Designing a minibinder against acylphosphatase

This site on acylphosphatase from Polyneoptera poses a mixed chemical problem. Aromatic side chains lie near polar amides, exposed loop backbone and lysines, so a binder has to cover greasy surface while leaving polar groups with partners. Here a 93-residue helical minibinder takes on that surface. Every structure and binding effect below is computed, and however plausible, none has been measured.

Target sequence: MGVQDVPAAIVSAEFEVFGQVQGVYFTKYCRDLSLQLGIGGWVKNTKTGTIVGKMQGERPKIEQMVDWLSKTGSPGSKIDRCDFGNWEYLARQEFRGFSIRF

Starting binder: MSEEKLKEIAIDLLSFIYDTLYVFFKKNKELIKKVDKRRMKRKFRREGKRIIREARRKSPAVREMLRNPKMRREFKRKFKEIMKRFGEMIEEQ

Computed backbone of the complex, before any changes:
Amino acid sequence: MGVQDVPAAIVSAEFEVFGQVQGVYFTKYCRDLSLQLGIGGWVKNTKTGTIVGKMQGERPKIEQMVDWLSKTGSPGSKIDRCDFGNWEYLARQEFRGFSIRF
Amino acid sequence: MSEEKLKEIAIDLLSFIYDTLYVFFKKNKELIKKVDKRRMKRKFRREGKRIIREARRKSPAVREMLRNPKMRREFKRKFKEIMKRFGEMIEEQ
Repeated sequence: MGVQDVPAAIVSAEFEVFGQVQGVYFTKYCRDLSLQLGIGGWVKNTKTGTIVGKMQGERPKIEQMVDWLSKTGSPGSKIDRCDFGNWEYLARQEFRGFSIRF
Repeated sequence: MSEEKLKEIAIDLLSFIYDTLYVFFKKNKELIKKVDKRRMKRKFRREGKRIIREARRKSPAVREMLRNPKMRREFKRKFKEIMKRFGEMIEEQ
């Protein structure tokens, strides 16, 4: 598959992860995987015990991240559900790297 | 050490602080409902500061990060945000 495919588009989405997902280094694992996949964005713990964030990257990499956020998570996490929204197609990523917010 | 590495060290420590305090919060929700909220907030802040002191004692990298004025300022700001977050969670119990 050529690297120059014209709609090698950047996919952007927001997510919220529900379950036993805080206190298990979810944000650190999320950042590490995102950096490995070339995904930009951010992630944070919420007051209500969920994980929220925004991710942008190539479609195949975003699909891998959707899988991880929905099914795997960090060691020790128990994911009940992950909601995705605000899907967008972008010409380029808006974030340089992937950060943890507080 | 590069600025990016110092930022990484700071974020890792802040994440560790958050997760440690969250585990305590989750395990002790019933106690938190029953005690003086101001005293509990002070306990959380004291514990967060204890973690920082231990990290500083154990890690030359953490010491270097905290000696950098820019990094120390950002670290303290984010630490305050974490403490505010737990303060709010405690109040809601």

Binder helix 1 runs along the target's Q22 to Y25 loop and reaches its K28, N45, I100 and F102. Helix 4 meets target K44, N45, K47 and F102. Each candidate is built on and compared with the template, meaning the best design so far. Replacements are always in the binder, and target residues are labelled as such.

1. Y18L and K78R. Y18, in helix 1, hydrogen-bonds to target Q22 and rests against target Q22 and N45, while K78, in helix 4, grazes target F102. If the binder is given this pair, it is predicted to bind far worse. L18 and R78 both settle on target F102, and D19 loses its bond to the target G23 backbone. Leucine cannot replace the tyrosine's hydrogen bond, a plausible cost, though neither replacement is tested alone.

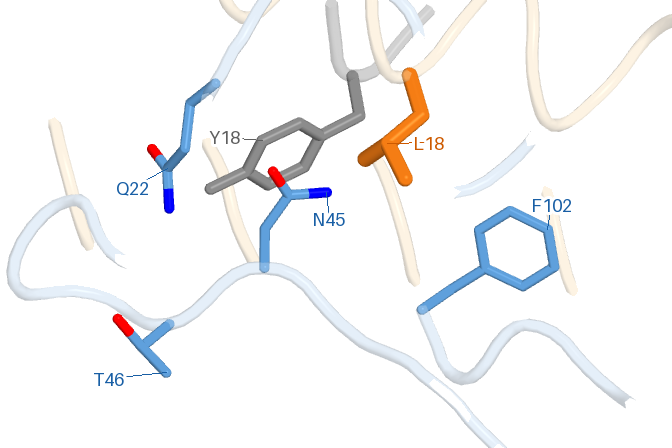
Y18L with target Q22, N45, T46 and F102, showing the old side chain in gray, the new in orange and target residues in blue. Only one of the repeated predictions is pictured each time, with dashes for its possible hydrogen bonds; the description keeps to bonds found in a majority of the models.

2. R85I and M89F. Both helix 4 residues lean on target K47, and R85 also bonds to the target N45 backbone while sitting near the like charge of target K44. This variant is expected to bind about equally well. F89 stays on target K47, I85 makes no lasting contact, and the salt bridges from D12 and E92 disappear. Relief of charge repulsion may offset the lost contacts.

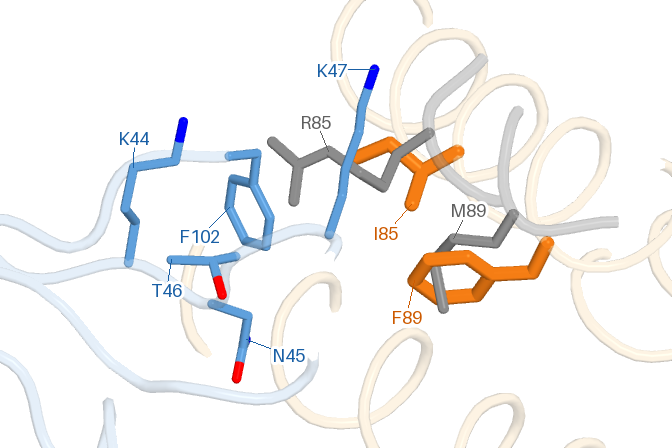
R85I and M89F with target K44, N45, T46, K47 and F102.

3. Y18L and K26N. Y18 bonds to target Q22, and K26, further along helix 1, only brushes target Q20. Predicted binding worsens sharply. The binder shifts position, with L18 against target F102 and N26 bonding to target Q22, while R85 lets go of target N45 and K47. Two poor results sharing Y18L cast suspicion on the leucine, and reaching target Q22 from elsewhere apparently does not compensate.

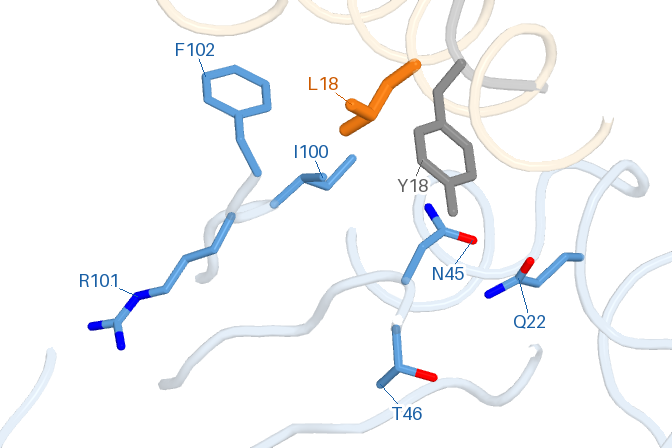
Y18L with target Q22, N45, T46 and I100 to F102.

4. L14Y and E88F. L14, in helix 1, lies on target F102, and E88, in helix 4, forms a salt bridge with target K47. The computed verdict on binding: worsened. Y14 spans target I100 and F102, I11 moves from target I100 to R31, and F88 finds no stable partner. The bulkier tyrosine may displace helix 1, since D19 also loses its bond to target G23.

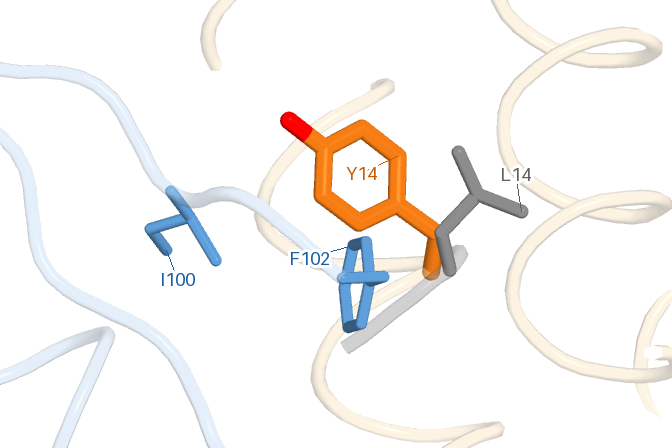
L14Y with target I100 and F102.

5. Y18F and I82P. Y18 bonds to target Q22, while I82, in helix 4, sits against target F102. The modelled interaction suffers badly. F18 touches target N45 and F102 without a hydrogen bond, and P82 still meets target F102. The missing hydroxyl could be responsible, but so could proline, which lacks the backbone NH that holds a helix together.

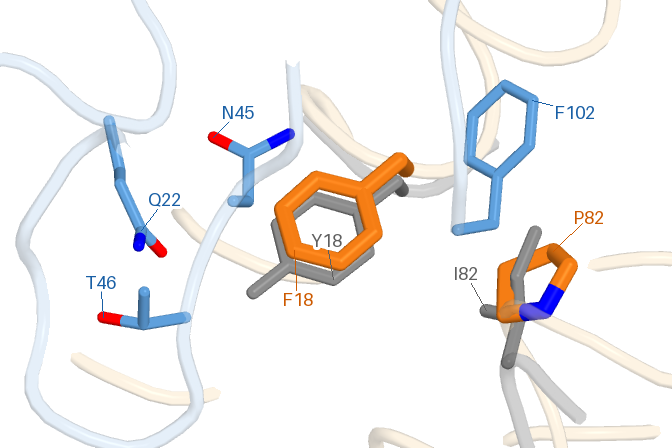
Y18F and I82P with target Q22, N45, T46 and F102.

6. V23F and K78R. V23, in helix 1, fits against target G23, and K78 skims target F102. Given these replacements, the binder is expected to bind much worse. R78 lies on target F102, but F23 has no settled contact, and Y18 and D19 each lose part of their hold on the target loop. A ring may be too large beside that loop, although K78R could contribute too.

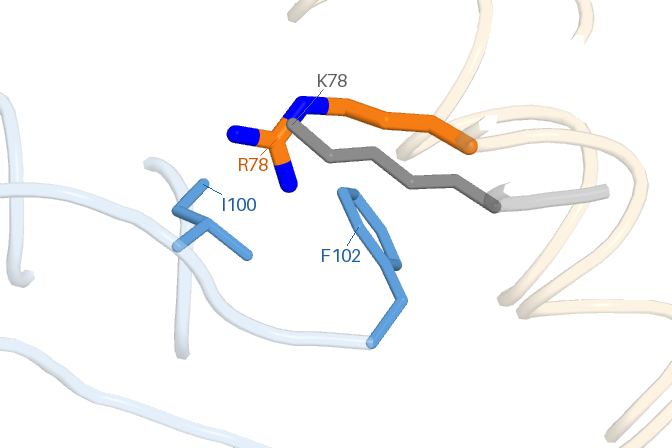
K78R with target I100 and F102.

7. R50K and R85Q. R50, in helix 2, has no regular target contact, while R85 bonds to the target N45 backbone close to target K44. This variant is predicted to bind better, and it becomes the template. Q85 hydrogen-bonds to target K44 and the backbone of target N45 and T46, and still touches target K47. K50 remains unengaged, so the likelier explanation is that a neutral amide turns a repulsion into a hydrogen bond, though the pair is not separated.

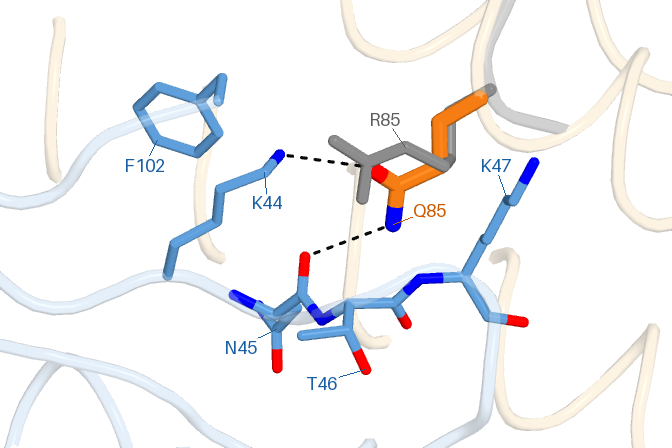
R85Q with target K44, N45, T46, K47 and F102.

8. E8F and V23E. In the new template, these helix 1 residues make only glancing contact with target R31 and G23, respectively. Binding is predicted to worsen greatly. F8 lies against target R31 and L35, and E23 hardly reaches target Q22 and G23. The contacts do not explain so large a loss, though an unpaired carboxylate near the loop may be costly.

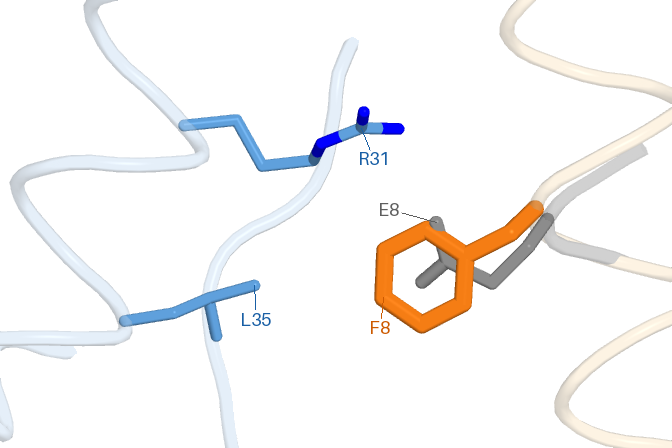
E8F with target R31 and L35.

9. S15V and M71L. S15, in helix 1, sits just within reach of target T27, I100 and F102, while M71, in helix 4, has no persistent contact. The predicted binding verdict: improved, and both replacements join the template. V15 nestles against target Y25 and F102, although I11 leaves target I100. A small hydrophobic side chain plausibly fills the space between the rings better than serine. L71 stays off the target, but an indirect contribution is possible.

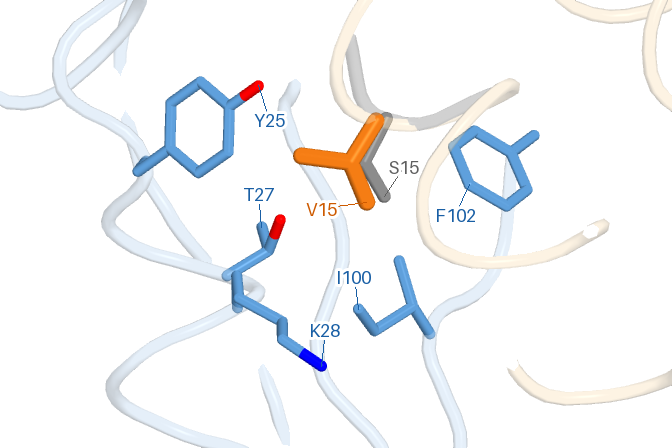
S15V with target Y25, T27, K28, I100 and F102.

10. Y18Q and Q85Y. Y18 bonds to target Q22, and Q85 to target K44, N45 and T46. The computed interaction is essentially unaffected. Q18 now bonds to target N45, while Y85 bonds to target Q22 and lies along target N45 to K47. The two positions roughly trade partners, which may keep these polar groups satisfied.

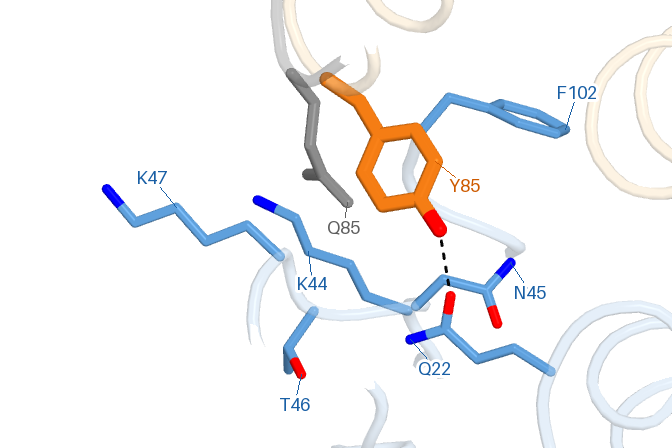
Q85Y with target Q22, K44 to K47 and F102.

11. D19E and Y22A. In helix 1, D19 touches target G23 and Y25 and bonds to the latter's backbone, while Y22 covers target Q22. With these replacements, the binder is predicted to bind worse. E19 bonds to the backbone of target G23, V24 and Y25, but A22 scarcely reaches the loop and Y18 loses target Q22. The added hydrogen bonds seem not to repay the lost aromatic cover, or the longer acid may itself disturb the fit.

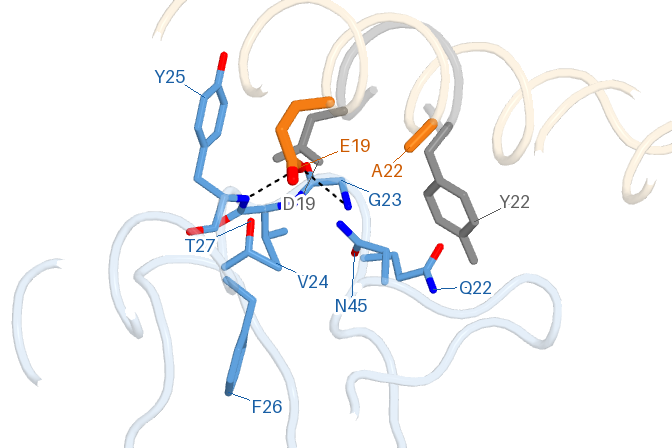
D19E and Y22A with target Q22 to T27 and N45.

12. E88D and E92D. Both helix 4 glutamates form salt bridges with target K47. Predicted binding holds. The shorter aspartates only just reach that lysine, which suggests that these bridges add little, as is common for charge pairs exposed to water.

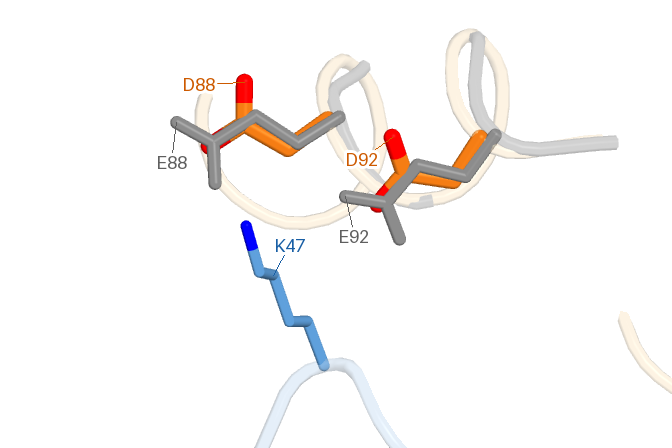
E88D and E92D with target K47.

13. I82V and E88F. I82 contacts target F102, and E88 pairs with target K47. The modelled binding verdict: steady. V82 keeps the contact with target F102, F88 merely grazes target K47, and the E92 bridge is lost as well. A smaller aliphatic residue seems sufficient at 82. Tolerance of E88F here also points toward L14Y as the problem in candidate 4, although the template differs.

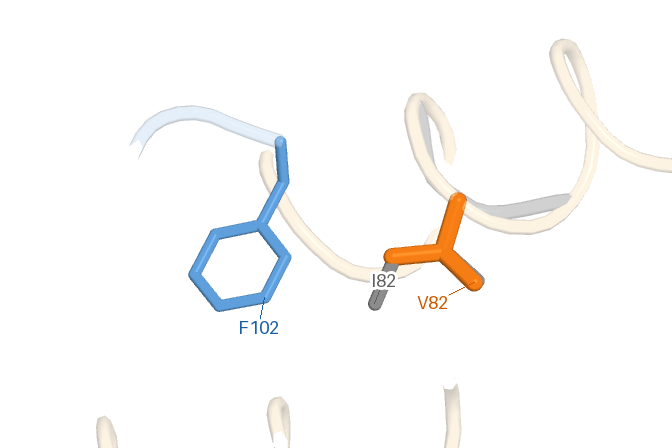
I82V with target F102.

14. Y18E and K78N. Y18 bonds to target Q22, and in this template K78 rests on target F102. The interaction is expected to be about unchanged. E18 bonds to target N45, both new residues touch target F102, and K26 picks up the target Q22 backbone. As with Q18, a bond to target N45 may stand in for the tyrosine's bond to target Q22.

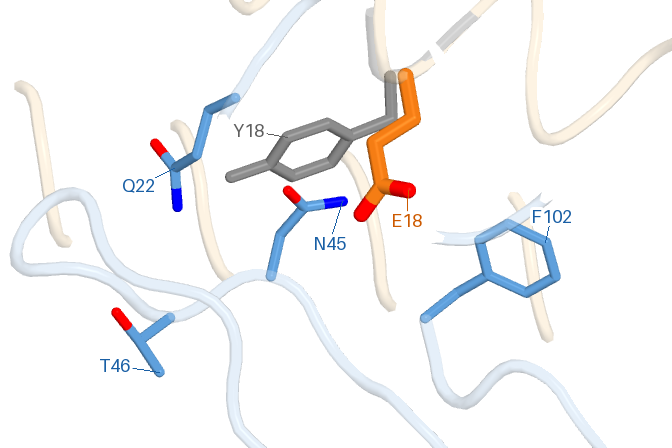
Y18E with target Q22, N45, T46 and F102.

15. D12G and E88T. D12, in helix 1, forms a salt bridge with target K28, as E88 does with target K47. If the binder takes both, it is predicted to bind no differently. G12 has little contact with target K28, and T88 touches target K47 without pairing charges. Again the salt bridges look dispensable.

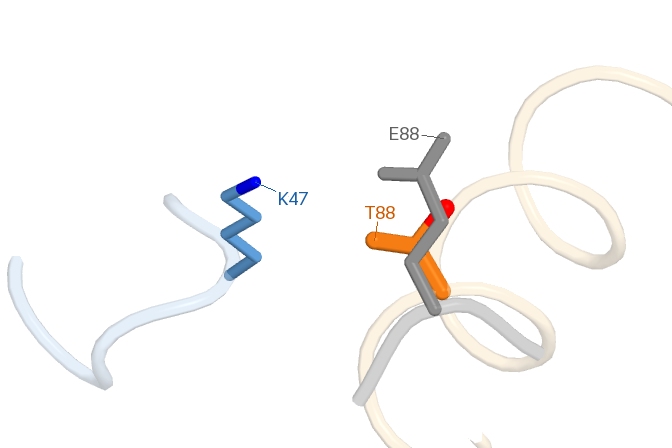
E88T with target K47.

16. Y18R and Y22E. Both tyrosines lie against target Q22, and Y18 also bonds to it. This variant is expected to bind worse. R18 bonds to target T27 instead, E22 touches target Q22 and G23, and Q85 loses its bonds to target K44 and T46. The long arginine may unsettle the neighbouring polar network, though removing the Y22 ring could also matter.

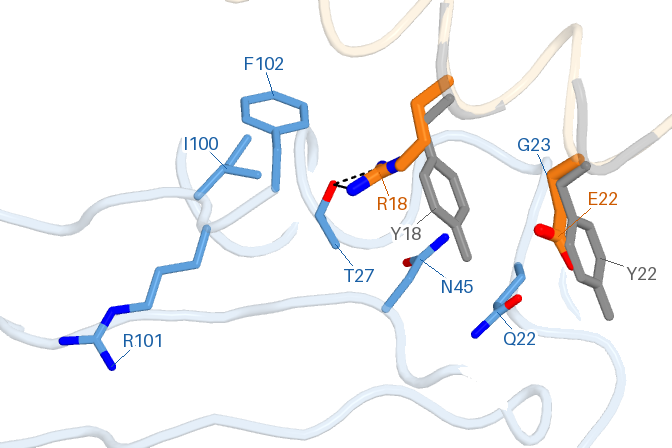
Y18R and Y22E with target Q22, G23, T27, N45 and F102.

The best design overall is candidate 9, which carries S15V, R50K, M71L and R85Q. It is predicted to bind far better than the starting binder, and its interface is modelled with confidence.

Final binder: MSEEKLKEIAIDLLVFIYDTLYVFFKKNKELIKKVDKRRMKRKFRREGKKIIREARRKSPAVREMLRNPKLRREFKRKFKEIMKQFGEMIEEQ

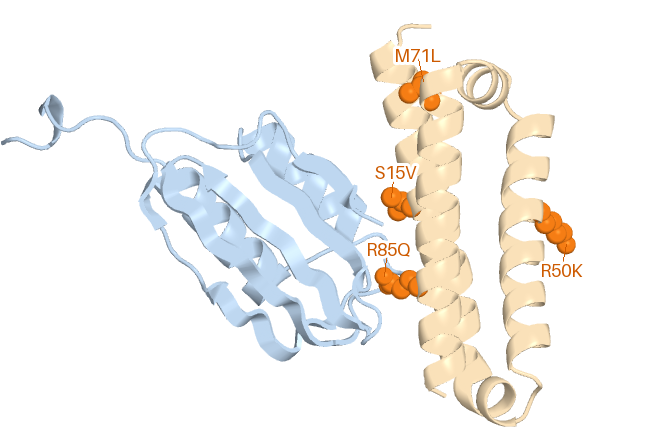
The final complex, with the target in pale blue, the binder in pale orange and side chains that differ from the start as orange spheres.

The predictions favor compact hydrophobic side chains around the target's aromatic residues: valine at binder position 15 against target Y25 and F102, with leucine at 14 and isoleucine or valine at 82 against target F102. At 85 they favor a neutral hydrogen-bonding residue, with glutamine engaging target K44 and the adjoining backbone. Position 18 does best when it can bond to target Q22 or N45. Tyrosine does this, as do glutamine and glutamate alongside their companion replacements. D19, Y22 and V23 are worth keeping together along the target loop, whereas the salt bridges from 12, 88 and 92 appear to be optional.

Since all replacements come in pairs, the warnings are inferences. The predictions argue against leucine, phenylalanine or arginine at 18, extra bulk at 14, a large or acidic residue at 23, removal of the ring at 22, and proline within helix 4.